# Changing a nanobody against a MoaD/ThiS family protein

The target is a MoaD/ThiS family protein from Halieaceae.

Target sequence: MASVVFASDMRQHTGGCGQTRVNATGYRAALRELSEAFPQLSDAVFEKYSIAIDGVIILSPLLETFEPDSELVFIPRIAGG

Its site combines hydrophobic residues (V5, A52, I57, V73, I75, P76, I78), a loop containing D54 and G55, and polar neighbours such as S8, R11 and E71. The binder is a 124-residue nanobody that approaches mainly through its CDR2 and CDR3 loops.

Starting binder: DVQLVESGGGLVHPGGSLRLSCAASGRTSSILAMGWFRQAPGKDREFVAAILLFNAYAYYADSVQGRFTISRDNDKNSVYLQMNSLKPEDTAVYYCAAAEKVYNPENESKYDYWGRGTQVTVSS

Numbering runs sequentially along each chain, without an antibody scheme. All structures and outcomes here come from computation, not measurement. Each mutant is compared with the reference, the best design so far.

## N to T at position 104, N to D at position 107

Problem: What follows from putting T104 and D107 into CDR3?

Solution: Predicted binding is much weaker, and no reliable pose emerges. In the reference, N104 rests on target V5 and hydrogen-bonds through its backbone to target E71, while N107 makes no lasting contact. Either the branched threonine or the added charge could be responsible.

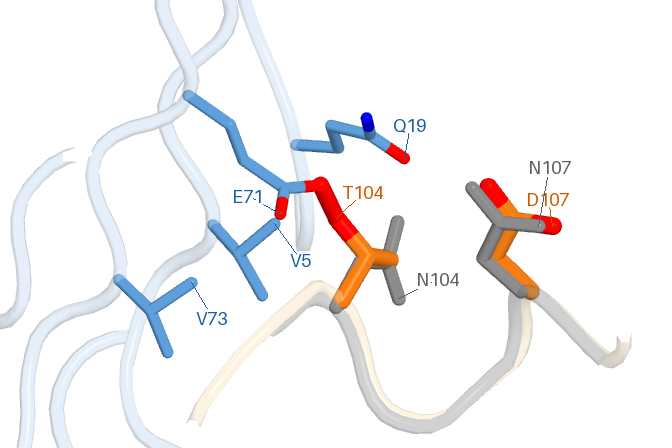
N to T at position 104 and N to D at position 107 near target V5, Q19, E71 and V73, with old side chains gray, new ones orange and target residues blue. In every panel, a dashed line is a polar contact in that particular model; only those that persist from model to model count as bonds in the text.

## Y to G at position 103

Problem: What happens when CDR3 residue 103 becomes glycine?

Solution: The modelled interaction gets far weaker, leaving the binder's placement uncertain. Y103 lies against target D54 and G55. Glycine removes the ring that covers this loop and probably loosens CDR3.

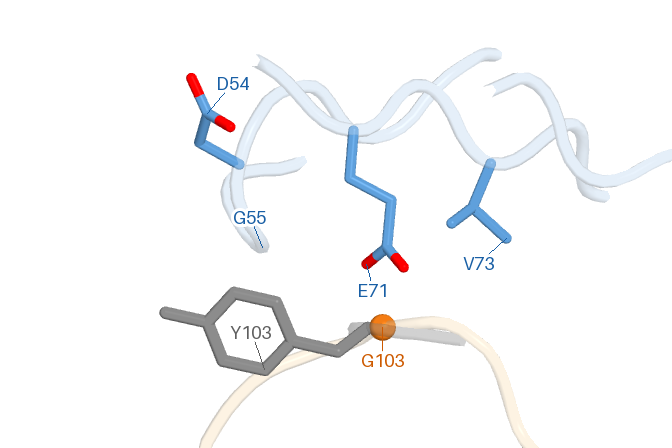
Y to G at position 103, with target D54, G55, E71 and V73.

## L to K at position 52

Problem: How does lysine fare at position 52 in CDR2?

Solution: Predicted binding is sharply reduced, with no dependable pose. L52 sits against target I75, a hydrophobic pairing. Lysine probably brings a charge where little can compensate for it.

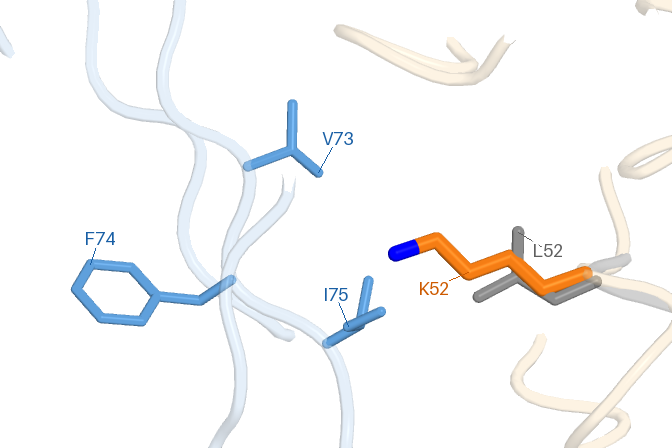
L to K at position 52, overlaid on the reference pose, with target V73, F74 and I75.

## F to I at position 54, K to G at position 101

Problem: What do I54 in CDR2 and G101 in CDR3 do together?

Solution: Predicted binding is improved, and this mutant becomes the reference. Binder F54 touches target I57, I75 and I78, whereas I54 keeps only I78. K101 leans on target G55, which G101 merely grazes. Binder Y57 gains a hydrogen bond to target S8. Smaller side chains may let the loops settle better, but neither change can be credited separately.

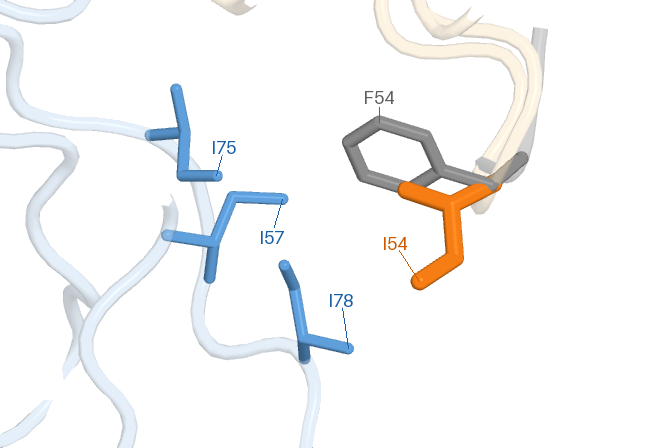
F to I at position 54, with target I57, I75 and I78.

## V to T at position 102

Problem: What is the effect of threonine at CDR3 position 102?

Solution: Predicted binding drops steeply, and the pose becomes unreliable. V102 nestles against target A52 and I57 and forms a backbone-to-backbone hydrogen bond with G55. Threonine has nearly the same shape but swaps a methyl for a hydroxyl, suggesting that this spot needs a nonpolar group.

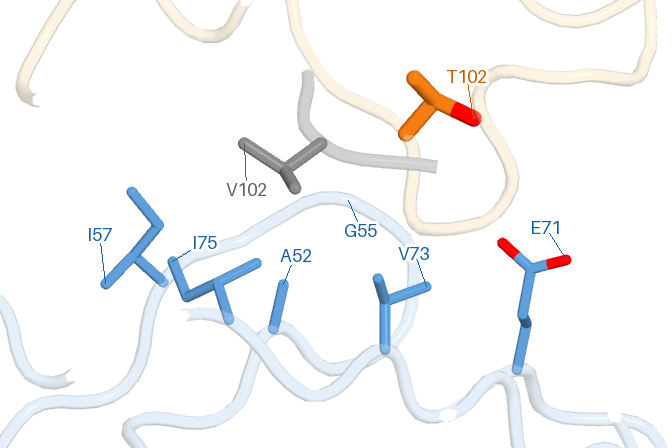
V to T at position 102, overlaid on the reference pose, with target A52, G55 and I57.

## Y to T at position 59, Y to S at position 103

Problem: What if T59 in CDR2 and S103 in CDR3 replace tyrosines?

Solution: The modelled interaction gets much weaker and has no convincing pose. Y59 only brushes target V73, F74 and I75, while Y103 covers target D54 and G55. Given the glycine result, losing ring 103 could suffice, though Y59 may also matter.

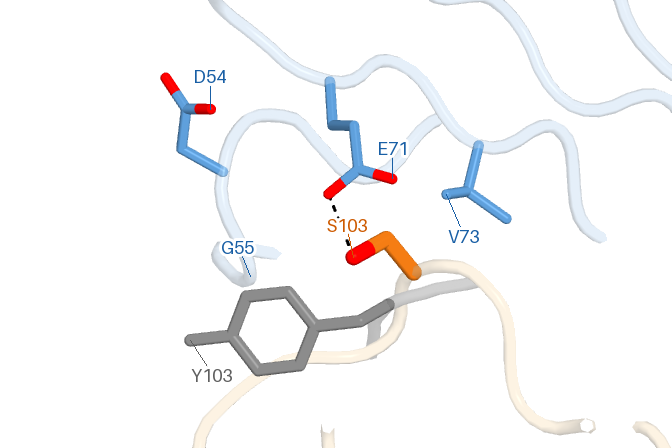
Y to S at position 103, with target D54, G55, E71 and V73.

## L to F at position 32, N to R at position 104

Problem: How do F32 in CDR1 and R104 in CDR3 affect binding?

Solution: Predicted binding is greatly reduced. Residue 32 trades a glancing contact with target G55 for one with I57. R104 preserves the contacts with target V5 and E71 and adds a hydrogen bond to Q19. These contacts do not explain the loss; an extra hydrogen bond guarantees nothing.

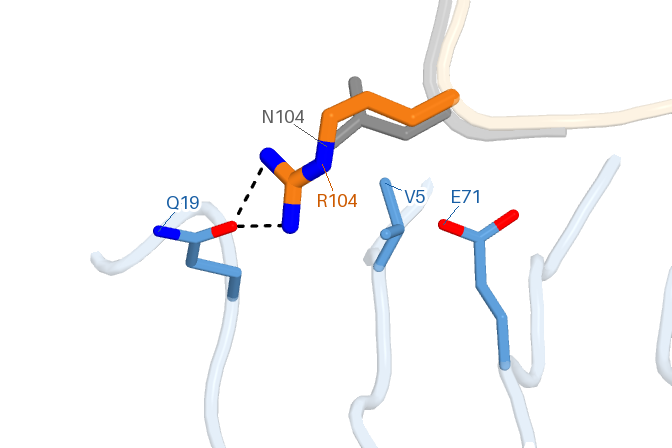
N to R at position 104, with target V5, Q19 and E71.

## Y to L at position 57, V to F at position 102

Problem: What comes of pairing L57 in CDR2 with F102 in CDR3?

Solution: Predicted binding is far weaker, without a trustworthy pose. Binder Y57 hydrogen-bonds to target S8 and lies on P76; leucine has no hydroxyl for such bonds. Phenylalanine may crowd the space V102 occupies beside target A52 and I57. Either could account for the loss.

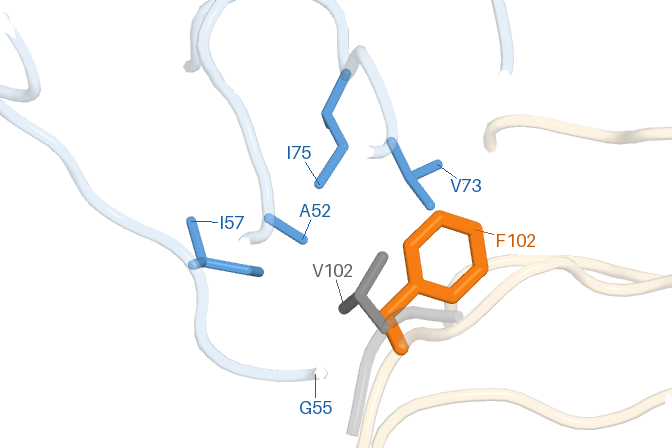
V to F at position 102, with target A52, G55 and I57.

## Y to N at position 103

Problem: How does asparagine perform at CDR3 position 103?

Solution: The modelled interaction weakens greatly, and no clear pose remains. Asparagine can form hydrogen bonds, but probably lacks the broad face that Y103 presents to target D54 and G55.

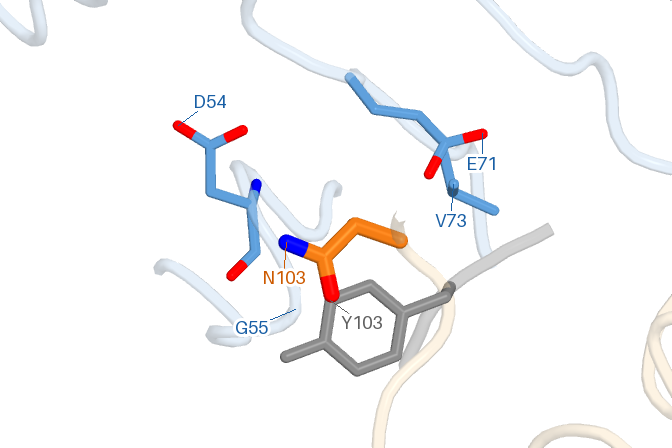
Y to N at position 103, with target D54, G55, E71 and V73.

## N to D at position 55

Problem: What does aspartate do at CDR2 position 55?

Solution: Predicted binding is heavily reduced, and the pose is uncertain. N55 only skims target P76 and I78. Aspartate is similar in size, but its charge and lack of a side-chain hydrogen-bond donor may suit this nonpolar edge poorly.

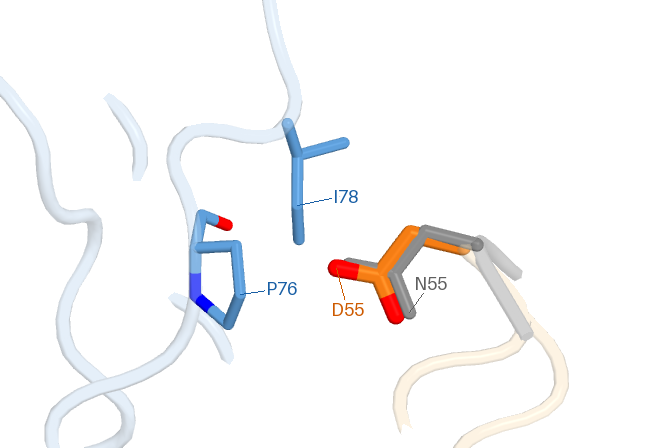
N to D at position 55, overlaid on the reference pose, with target P76 and I78.

## L to T at position 32, V to N at position 102

Problem: What results from T32 in CDR1 with N102 in CDR3?

Solution: Predicted binding is much weaker, with no settled placement. L32 hardly reaches target G55, whereas V102 sits against target A52 and I57. Polarity at 102 is a plausible cause, as with threonine there, although the changes are not separated.

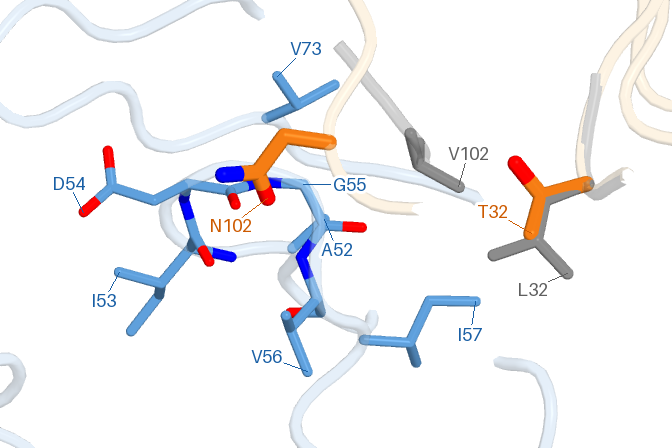
V to N at position 102 and L to T at position 32, overlaid on the reference pose, with target A52, G55 and I57.

## Y to W at position 103

Problem: What happens with tryptophan at CDR3 position 103?

Solution: The modelled interaction gets far weaker, again without a reliable pose. Tryptophan is aromatic, but bulkier and missing the hydroxyl. Since smaller residues also fare poorly, the target surface at D54 and G55 seems to favor tyrosine's particular shape and chemistry.

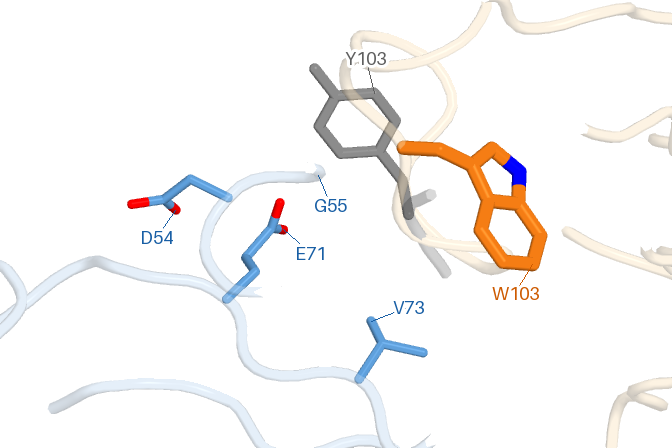
Y to W at position 103, with target D54, G55, E71 and V73.

## L to F at position 52, N to D at position 55

Problem: How do F52 and D55 behave together in CDR2?

Solution: Predicted binding falls sharply, and no dependable pose is found. In the reference, L52 meets target I75 and N55 grazes P76 and I78. The aspartate alone already causes a large loss, so this mutant says little about phenylalanine.

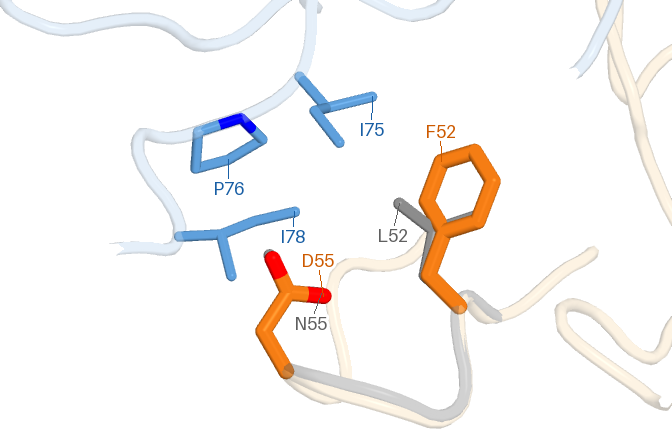
L to F at position 52 and N to D at position 55, overlaid on the reference pose, with target I75, P76 and I78.

## A to P at position 33

Problem: What is the effect of proline at CDR1 position 33?

Solution: Predicted binding is stronger, making this the new reference. Neither residue touches the target consistently, so contacts offer no explanation. Proline restricts the backbone and might steady the neighbouring loops.

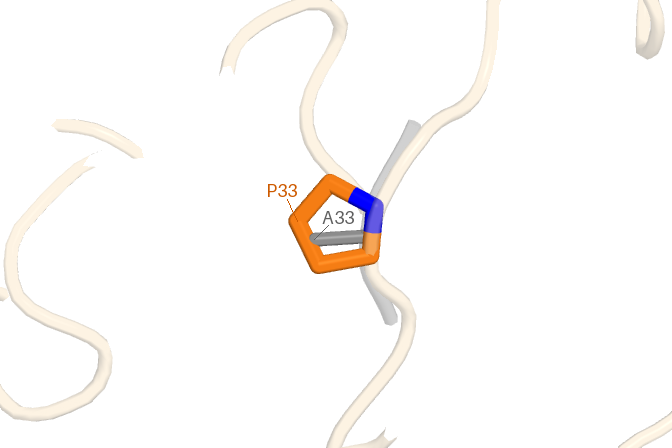
A to P at position 33, with no target residue near enough to draw.

## P to F at position 105

Problem: How does phenylalanine fare at CDR3 position 105?

Solution: The modelled interaction gets much stronger, and this change is carried forward too. P105 has no lasting target contact, and F105 only brushes target I75. Elsewhere, binder N55 gains a hydrogen bond to the backbone of target P76, binder Y57 settles against I75, and binder D62 forms a salt bridge with R11, as in the starting design. The benefit is probably indirect, through better seating of the binder.

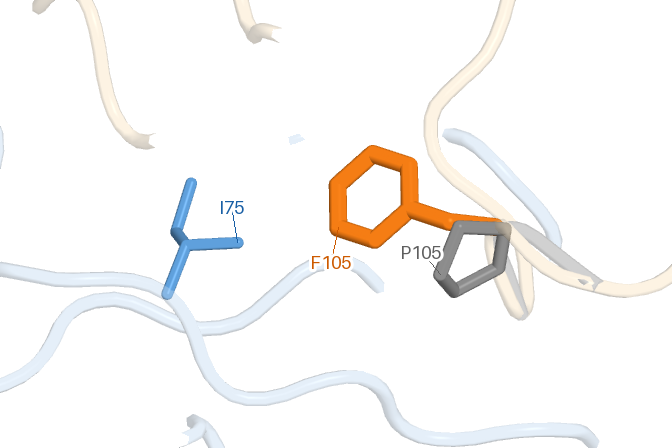
P to F at position 105, with target I75.

## N to P at position 55, N to L at position 104

Problem: What follows from P55 in CDR2 plus L104 in CDR3?

Solution: Predicted binding is greatly reduced. P55 presses against target I75, P76 and I78 but loses the hydrogen bond to P76. L104 keeps target V5 and E71 and adds Q19, while binder Y103 reaches E71. However, binder I54 leaves I78, Y57 leaves I75, and the D62 salt bridge with R11 disappears. The new packing apparently cannot offset these losses, though neither change is isolated.

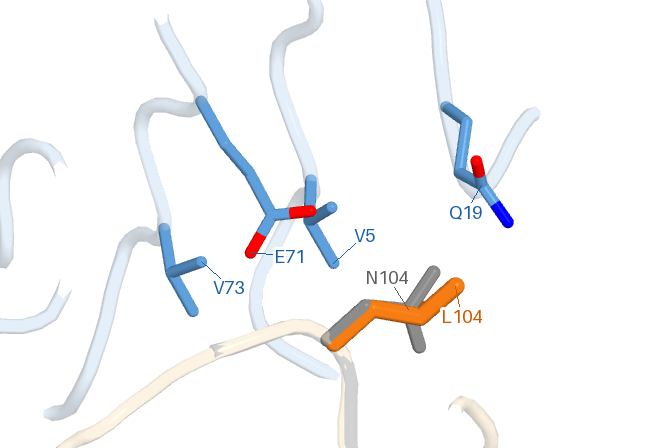
N to L at position 104, with target V5, Q19, E71 and V73.

## Y to G at position 57

Problem: What happens when CDR2 residue 57 becomes glycine?

Solution: Predicted binding is far weaker. Binder Y57 spans target A7, I75 and P76 and hydrogen-bonds to the backbone of S8. Glycine retains only a faint contact with P76. Binder Y59 moves against A7, but seemingly cannot replace the missing ring and hydroxyl.

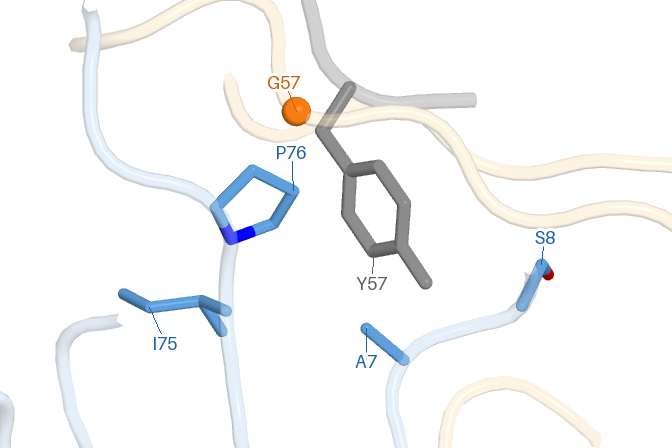
Y to G at position 57, with target A7, S8, I75 and P76.

## What this target wants from a binder

The best design carries A to P at position 33, F to I at position 54, K to G at position 101 and P to F at position 105. Its predicted binding is much stronger than the starting binder's, and its modelled interface is reliable.

Final binder: DVQLVESGGGLVHPGGSLRLSCAASGRTSSILPMGWFRQAPGKDREFVAAILLINAYAYYADSVQGRFTISRDNDKNSVYLQMNSLKPEDTAVYYCAAAEGVYNFENESKYDYWGRGTQVTVSS

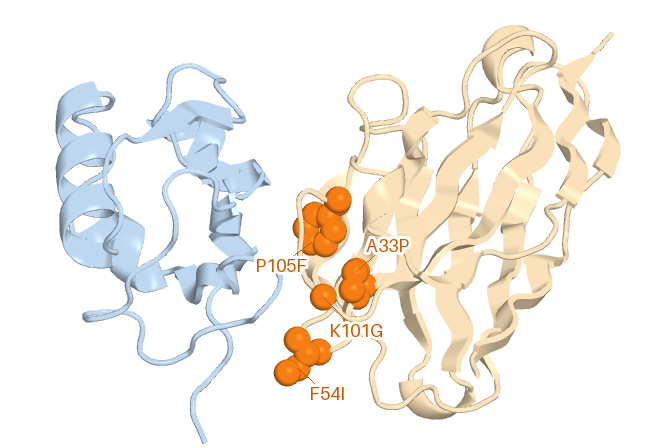
The final complex, with target pale blue, binder pale orange and changed side chains as orange spheres.

In CDR2, the predictions favor hydrophobic L52 and I54 against target I75 and I78, a neutral donor such as N55 toward the P76 backbone, and Y57 for both packing and hydrogen bonding. Framework D62 pairs with target R11.

In CDR3, they favor small, nonpolar V102 against target A52 and I57, and Y103 over target D54 and G55. N104, beside target V5 and E71, is worth keeping, although its replacements appear only in paired changes. P33 and F105 help with little direct contact, and G101 is supported only alongside I54.

The predictions argue against lysine at 52, aspartate at 55, polarity at 102, and replacing the tyrosines at 57 or 103.